Scientist: The surface this nanobody covers is mostly loops, with a few strand residues, on putative ferric-chelate reductase 1 from Folsomia candida. Numbering is sequential along each chain, not an antibody scheme.

The target is: MRNRVVCLLIIVMNSGNRVHFADSFSVSVPATRSVCKSMKPGHDQYKPQASSSSPGNVTTDITQVRGGETVDVTIYARNGEKFKGFYIQARDEKGAPIGTFNENTYVKTHSCGGIKSNAAHHVNSEDKTKVQVSWTAPANYNGRVQILATIVQRFNTYWTGIKANAISVVG

The starting binder, our first reference, is: QVQLQESGGGLVQPGGSLRLSCAASGTIASVYNSGWYRQAPGKERELVASILAFGFTRYAESVEGRFTISRDNVKNTLYLQMNSLKPEDTAMYYCRDYDSGSWGQGTQVTVSS

The two are predicted to dock like this:
């Protein structure tokens, strides 16, 4: 029975416009402990794909920044690929999400652990090849920061643990 | 320990509409990862629609374009808007929370002239 439901997402991929009313998202990605820790798009019944098969990457414009300054973070698809969803955190050396993402037309944020706007995510499930968002380093922080991303192509097809080069935050 | 309660079922004529609700309660109540299922007499329970934490949805082919799943994360309530109902949609409708694995008690939808 479950195998037959996969066909509906294929229809969504084929039309592109088909998901508009199914994508009436009221809806923020929830800042639950599970989502914030795992960065997974849903239930454990769907396992992530092998990282080596990721359709895209995450990069930054610079790798050294002062506290309070911004870094441009880009999630992009490899040639010929597309993705429908994404989720980004910047994590300190202890694995805690830090800093602040700025919302824009293509990016919403939520607050993991009660710290405002420390995770960024998609606003819709339209096909995407590139999304950019700025990240502001915490004031008075000294240390290395790891940008982590999840890329989602469909409800059962996603990649976690996609990393940019580490960012050194000085002062 | 999540408890789910469906409502909104009933008797409706073909072509009509119903809106089902599923309210979640309990210590860690949520509907972020959840779905609607249905079971007609003598048949296996089948997926109707689901919505995952990142907002991705899927629908059974038989309801695509007619039914819409949605959620209100503040009220912990899952919805199913059912339009253009057909006799074949007659079934007991259940909600499921994927995080807990819990099922609701069900609400009957009967589509007949």
């Amino acid at each position: 029975m479950r195998n037959r439901v996969v066909c509906l997402l294929i229809i969504v991929m084929n039309s592109g416009n088909r998901v508009h009313f199914a994508d009436s998202f009221s809806v923020s990605v929830p800042a639950t402990r599970s989502v914030c820790k795992s960065m997974k798009p849903g239930h454990d019944q769907y396992k992530p794909q092998a990282s080596s098969s990721s359709p895209g990457n995450v990069t930054t414009d610079i790798t050294q920044v002062r506290g309070g300054e911004t870094v441009d973070v880009t999630i992009y698809a490899r040639n010929g690929e597309k993705f429908k969803g994404f989720y980004i955190q910047a994590r300190d050396e202890k694995g805690a999400p830090i800093g602040t993402f700025n919302e824009n037309t293509y990016v919403k944020t939520h607050s993991c652990g009660g710290i405002k706007s420390n995770a960024a995510h998609h606003v819709n499930s339209e096909d995407k090849t590139k999304v950019q968002v700025s990240w502001t380093a915490p004031a008075n922080y000294n240390g290395r920061v790891q940008i982590l991303a999840t890329i989602v192509q469909r409800f059962n097809t996603y990649w976690t643990g996609i990393k940019a080069n580490a960012i050194s935050v000085v002062g | 320990q999540v408890q789910l309660q469906e409502s909104g079922g009933g008797l409706v004529q073909p072509g009509g509409s119903l809106r089902l609700s599923c309210a979640a309660s309990g210590t860690i109540a949520s509907v972020y990862n959840s779905g609607w299922y249905r079971q007609a007499p003598g048949k296996e329970r089948e997926l109707v629609a689901s919505i995952l934490a990142f907002g991705f949805t899927r629908y059974a082919e038989s309801v695509e374009g007619r039914f819409t799943i949605s959620r209100d994360n503040v009220k912990n309530t899952l919805y199913l808007q059912m339009n253009s109902l057909k006799p074949e949609d007659t079934a007991m409708y259940y909600c499921r929370d994927y995080d807990s694995g819990s099922w609701g008690q069900g609400t009957q939808v009967t589509v007949s002239s």

Colleague: The binder meets that surface mainly through CDR2, with help from CDR1 and CDR3. All structures and binding effects here come from computer prediction, not laboratory measurement.

Scientist: What does Y32F+F54S+T57V do?

Colleague: It is predicted to destabilize the complex greatly, leaving no reliable pose. In the reference, CDR1's Y32 meets target P30 and T32, T57 has no steady partner, and CDR2's F54 nestles among target V29, P41, Y87, H122 and V152. Serine probably leaves that pocket unfilled, though the mutations aren't separated.

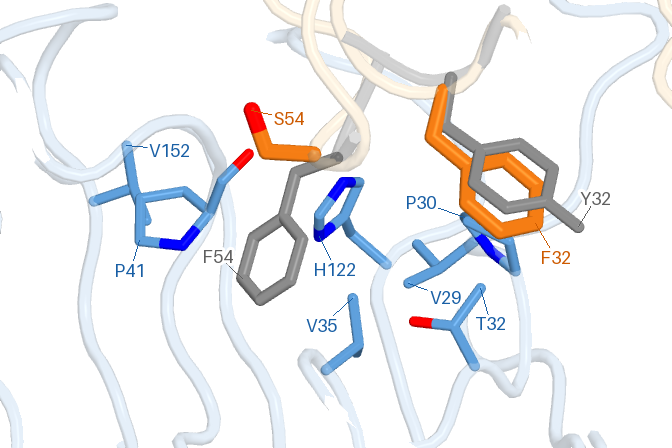
F54S and Y32F, overlaid on the earlier pose near target P30, P41 and H122, with old side chains gray, new ones orange and target residues blue. Throughout, dashed lines are the polar contacts of just the one model drawn; the text goes by what most predictions agree on, which may be fewer bonds.

Scientist: And L52G+D99E?

Colleague: Predicted stability is essentially unchanged, in a different pose. Glycine gives up L52's contact with target Y46, while CDR3's residue 99 goes from grazing target H43 to meeting R154 and hydrogen-bonding to the F155 backbone. Loss and gain may cancel. The reference stays.

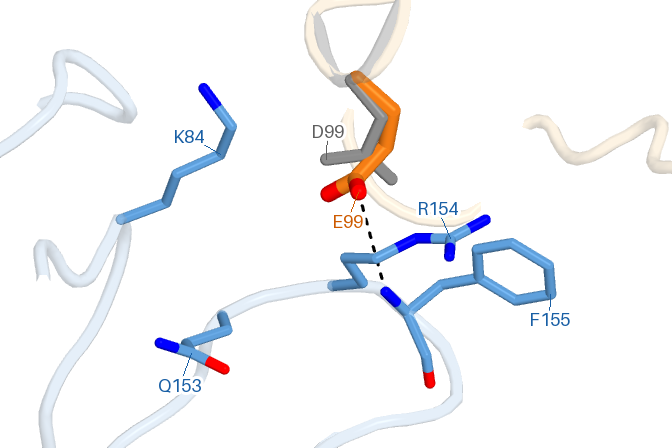
D99E near target R154 and F155, with the old binder overlaid on the new pose.

Scientist: How about Y32D+L52N?

Colleague: This pair is predicted to stabilize the complex and becomes the reference. D32 still touches target P30. As the pose shifts, residue 52 leaves target Y46 for P41 and F155, hydrogen-bonding to the latter's backbone. Leucine's side chain cannot make that bond, which may favor the amide.

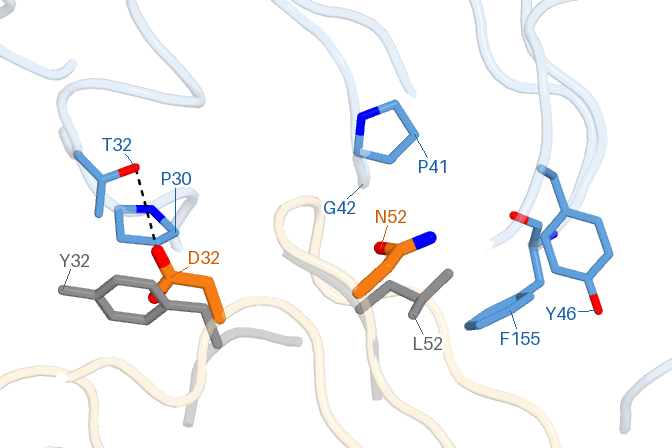
L52N and Y32D beside target P30, P41, Y46 and F155.

Scientist: What happens with F56D+R58Y?

Colleague: Strong destabilization is predicted, with no dependable pose. CDR2's F56 lies against target K84, V152 and F155, among others, and R58 hydrogen-bonds to target Y46. Burying a carboxylate on that partly greasy patch is plausibly costly.

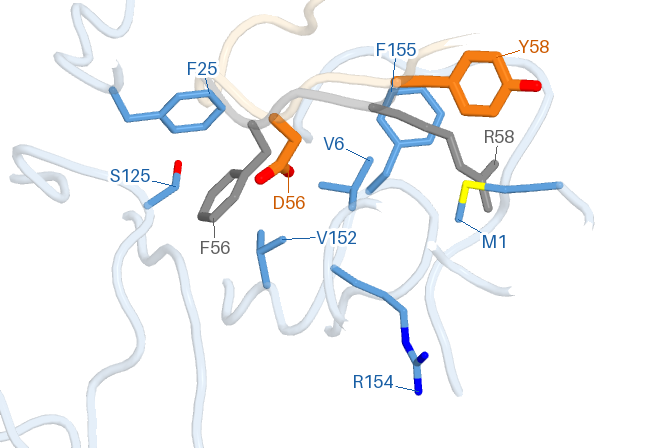
F56D and R58Y with target S125, V152 and F155.

Scientist: And N33K+F54Q+D99N?

Colleague: That is also predicted to destabilize the complex severely, and its placement is uncertain. In the reference, N33 only brushes the target loop around H43, which D99 contacts. I suspect polar glutamine is a poor substitute for the enclosed F54 ring.

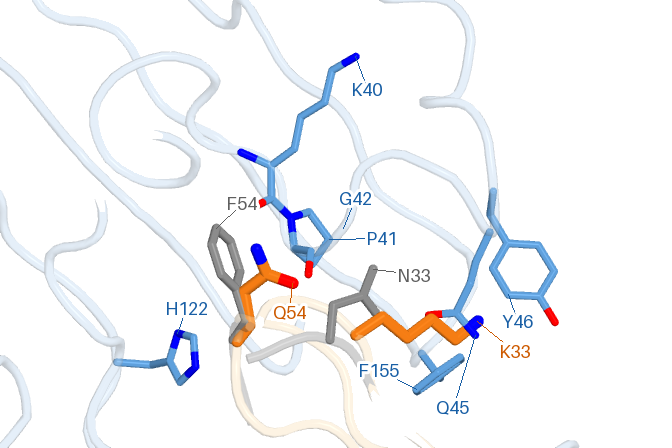
F54Q and N33K, overlaid on the earlier pose near target P41, G42 and H122.

Scientist: What about N52M+D99E?

Colleague: It is predicted to destabilize the complex. E99 keeps the contact with target H43, but M52 moves to target G42 and D44, losing the backbone hydrogen bond. Binder S50 and F56 also leave target F155, so a looser hold on that ring may be responsible.

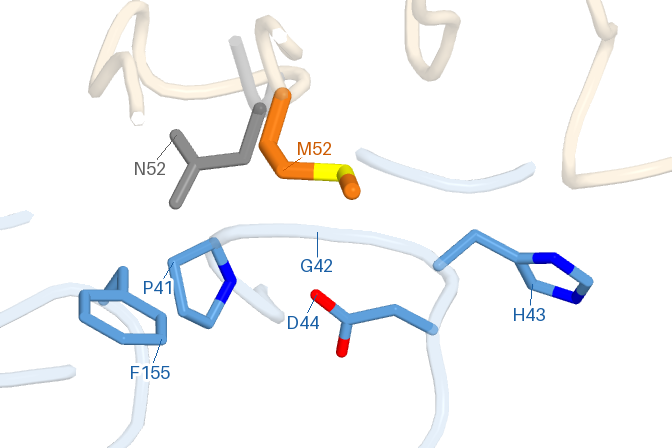
N52M among target P41, G42, D44 and F155.

Scientist: How does R58D+Y98K fare?

Colleague: The prediction is a more stable complex, making this the reference. D58 stays against target F155 but loses arginine's bond to target Y46. Residue 98 trades target Q45 for a faint touch on D44, and framework N73 gains a hydrogen bond to the target S28 backbone. Lysine's attraction to the acidic D44 may help.

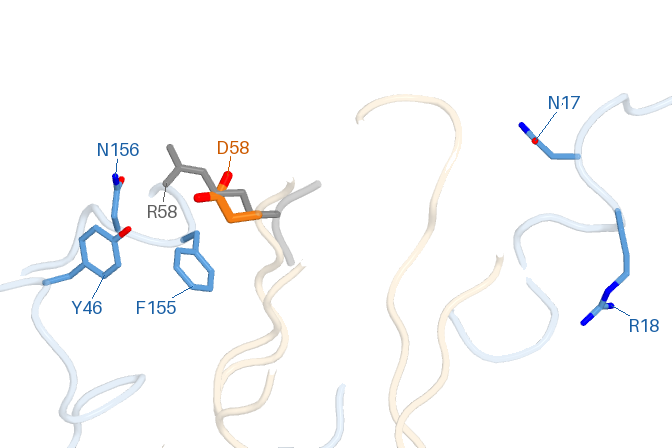
R58D near target Y46, F155 and N156.

Scientist: What comes of F54Y+F56L?

Colleague: Together they are predicted to destabilize the complex. Y54 stays in the pocket and hydrogen-bonds to the target M39 backbone, but loses target V29. The smaller L56 drops target K84, G85 and R154, and hydrogen bonds to target T32 and S28 disappear. The added bond apparently doesn't repay those losses.

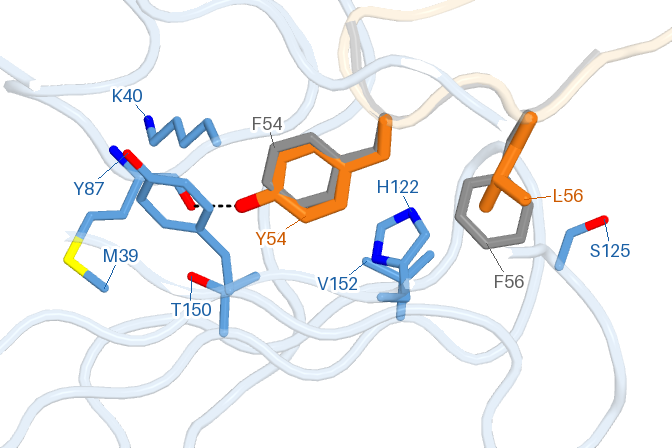
F54Y and F56L with target M39, Y87, H122 and V152.

Scientist: And I28D+V31I+F56L?

Colleague: This design is predicted to stabilize the complex and takes over as reference. L56 sheds the same contacts as before, so leucine is tolerable there. Binder N33 gains a hydrogen bond to target D44, and F54 reaches target M39. Neither mutated CDR1 position touches the target steadily, before or after, so their contacts don't explain the gain.

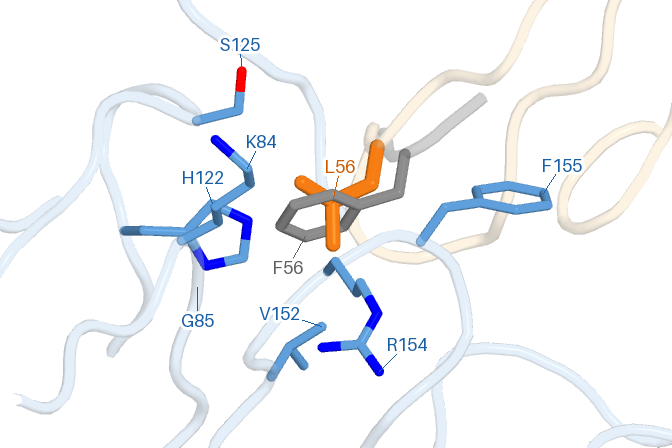
F56L beside target K84, S125, V152 and F155.

Scientist: What does G55V+D58N do?

Colleague: It is predicted to stabilize the complex, and both mutations carry forward. Where glycine only skims target V27 and S28, V55 settles against target V6, V27 and V29 in a shifted pose. N58 keeps target F155. Burying valine among valines is a likely benefit, though removing a charge at 58 could contribute.

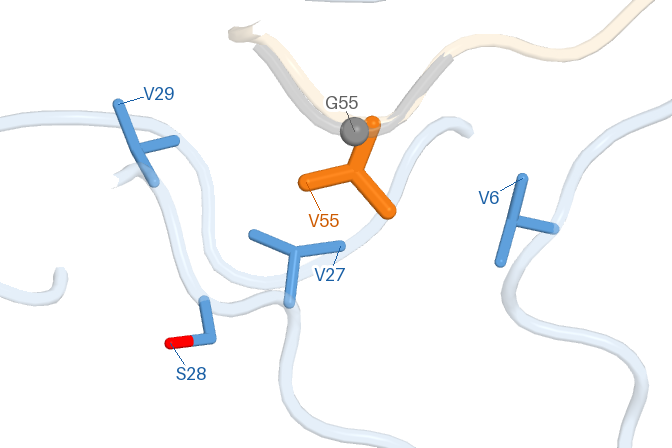
G55V with target V6, V27, S28 and V29.

Scientist: How about T57I+N58P+D99L?

Colleague: A large destabilization is predicted, without a trustworthy pose. In the reference, T57 touches target V6, N58 touches target F155, and D99 hydrogen-bonds to the target H43 backbone. Leucine's side chain cannot form that bond, and proline may distort CDR2.

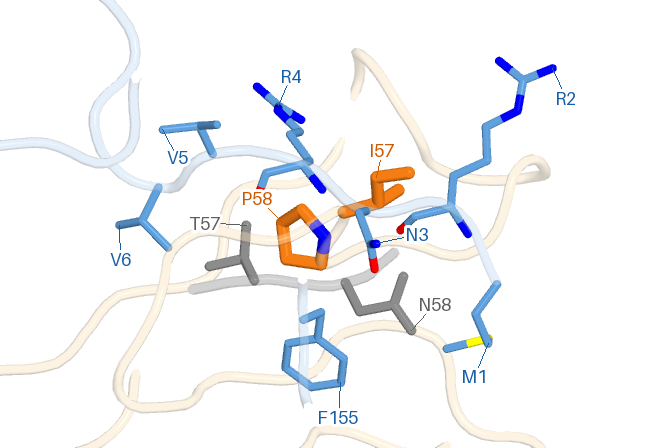
T57I and N58P, overlaid on the earlier pose near target V6 and F155.

Scientist: And N33Y+S50F+I51M?

Colleague: These are predicted to destabilize the complex sharply. Y33 and F50 now press on target F155, and M51 grazes it, but the hydrogen bonds from binder N33 to target D44 and binder N52 to target N156 vanish. Extra bulk seems a poor trade for those polar links.

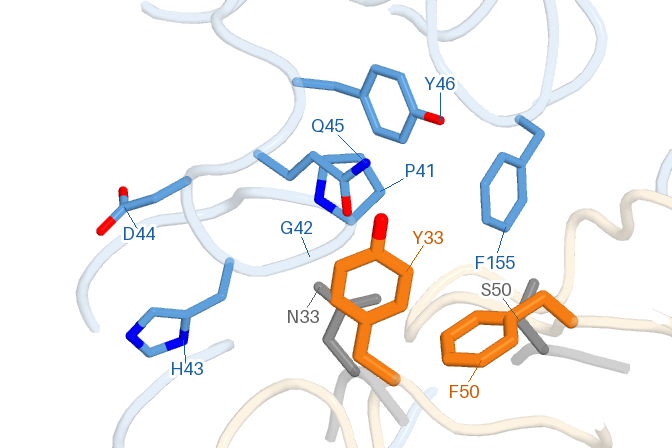
N33Y and S50F near target G42, D44 and F155.

Scientist: What if two starting residues return, with D32Y+K98Y?

Colleague: The complex is predicted to be much less stable. Y32 still covers target P30 and T32 but lacks aspartate's hydrogen bond to T32. Y98 touches target Q45, giving up the salt bridge that K98 makes with target D44 in this reference. Either polar loss could matter.

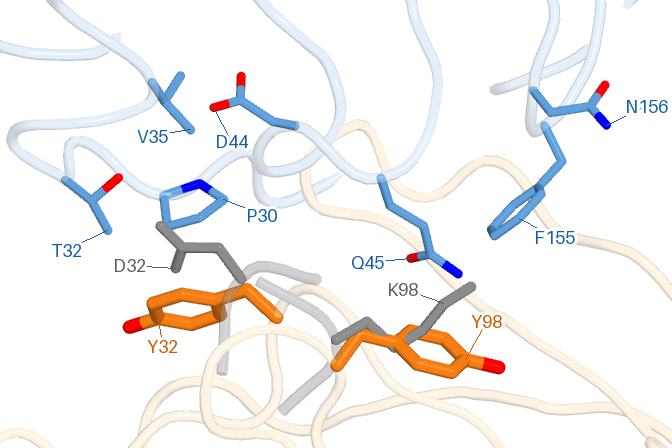
D32Y and K98Y with target P30, T32, D44 and Q45.

Scientist: And T57I+K98Y?

Colleague: It too is predicted to destabilize the complex greatly. The pose shifts, I57 leaves target V6 and merely brushes F155, and Y98 finds no steady partner. Losing the salt bridge in both designs suggests that lysine matters, although neither isolates it.

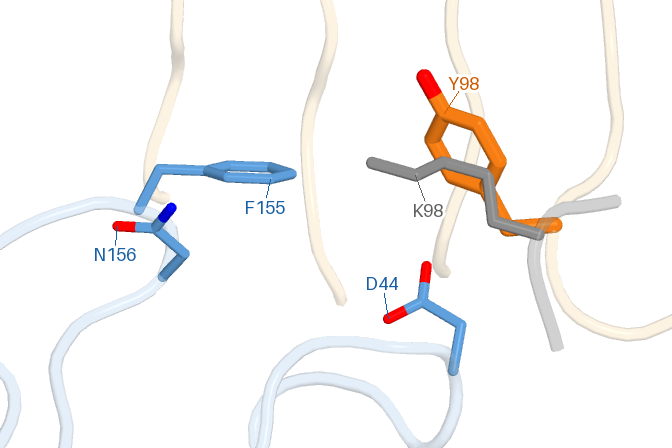
K98Y near target D44, F155 and N156.

Scientist: What about S50P+Y59E?

Colleague: Severe destabilization is predicted, and no pose is credible. In the reference, S50 hardly reaches target F155 and Y59 has no steady contact, so the interface explains little. Proline or the new charge might disturb the structure supporting CDR2.

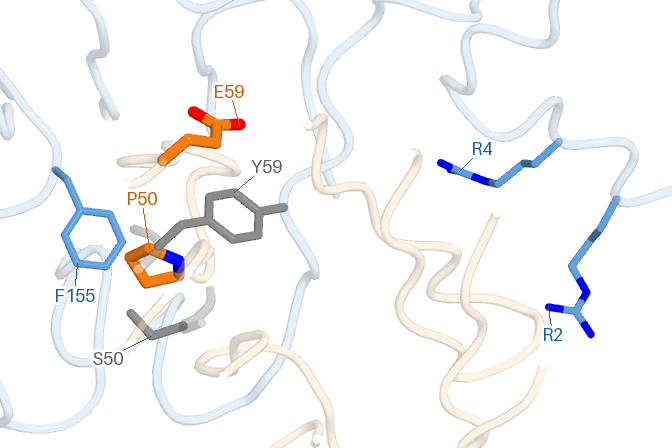
Y59E and S50P with target R2, R4 and F155.

Scientist: How does F54V+Y59E fare?

Colleague: It is predicted to destabilize the complex heavily, again with no reliable placement. Valine is hydrophobic but probably too short to span F54's pocket from target P41 to Y87 and V152. Y59E, shared with the previous design, may also be to blame.

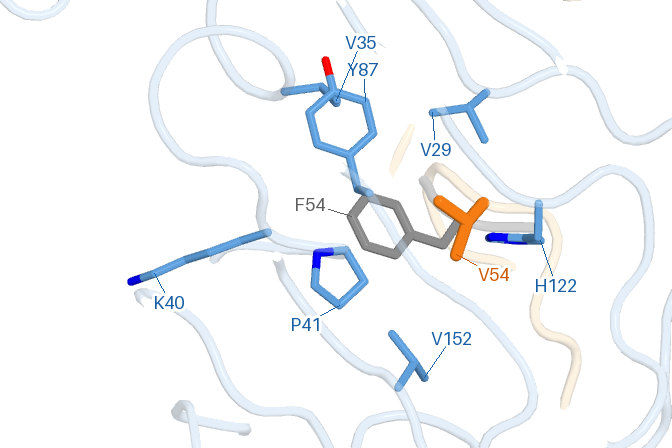
F54V, overlaid on the earlier pose among target P41, Y87, H122 and V152.

Scientist: And N33E+D99Y?

Colleague: The prediction is a far less stable complex. In a shifted pose, E33 bonds to the target H43 backbone instead of D44, while Y99 touches H43 without aspartate's hydrogen bond. An acid at 33 may be repelled by target D44.

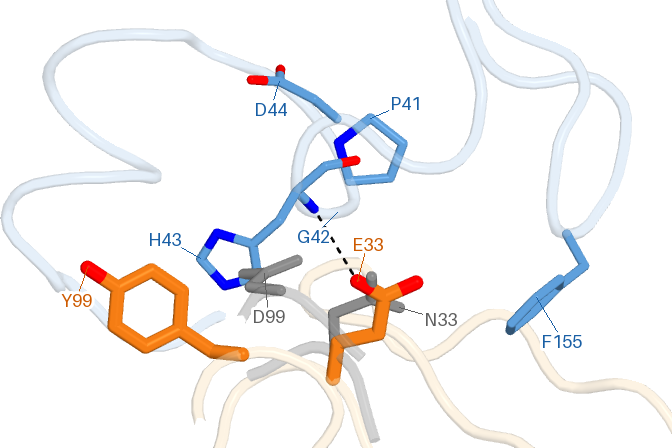
N33E and D99Y beside target G42, H43 and D44.

Scientist: What does S50N+D99T do?

Colleague: It is predicted to destabilize the complex strongly. N50 makes fuller contact with target F155, but T99 scarcely reaches target H43 and loses the backbone bond. The pose shifts and binder N52 releases target N156, so lost hydrogen bonds may again outweigh added contact.

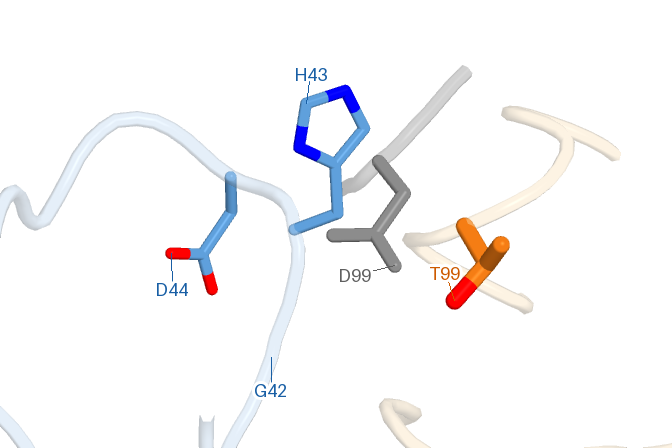
D99T near target G42, H43 and D44.

Scientist: Which design is best overall?

Colleague: The one that adds G55V+D58N, whose complex is predicted to be far more stable than the starting one. Altogether it carries I28D+V31I+Y32D+L52N+G55V+F56L+R58N+Y98K.

Its sequence is: QVQLQESGGGLVQPGGSLRLSCAASGTDASIDNSGWYRQAPGKERELVASINAFVLTNYAESVEGRFTISRDNVKNTLYLQMNSLKPEDTAMYYCRDKDSGSWGQGTQVTVSS

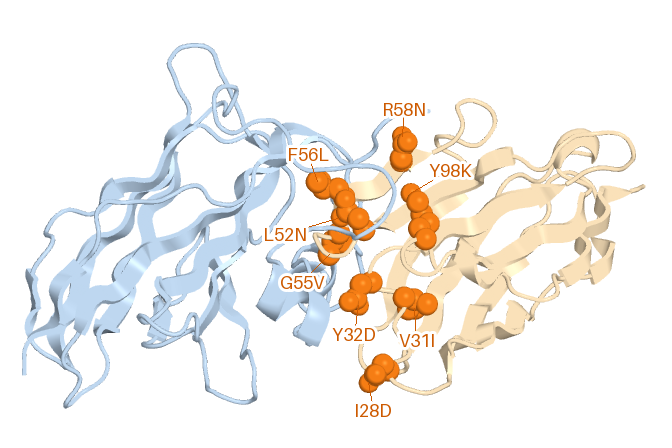
The whole final complex, with the target pale blue, the binder pale orange and side chains that differ from the start as orange spheres.

Scientist: So what does this target want from a binder?

Colleague: The predictions favor a hydrophobic center in CDR2: F54 in the pocket lined by target P41, Y87, H122 and V152, V55 against target V6, V27 and V29, and L56 on target V152 and F155. Binder T57 and N58 extend that contact to target V6 and F155. Around it they favor matched polar groups: binder D32 with target T32, N52 with target N156, N33 and positively charged K98 with target D44, and D99 with the target H43 backbone.

Because the mutations come in groups, single-position preferences remain inferences. Still, the predictions argue against replacing F54, placing acids at binder 33, 56 or 59, putting proline at 50 or 58, and trading the polar rim for bulky rings.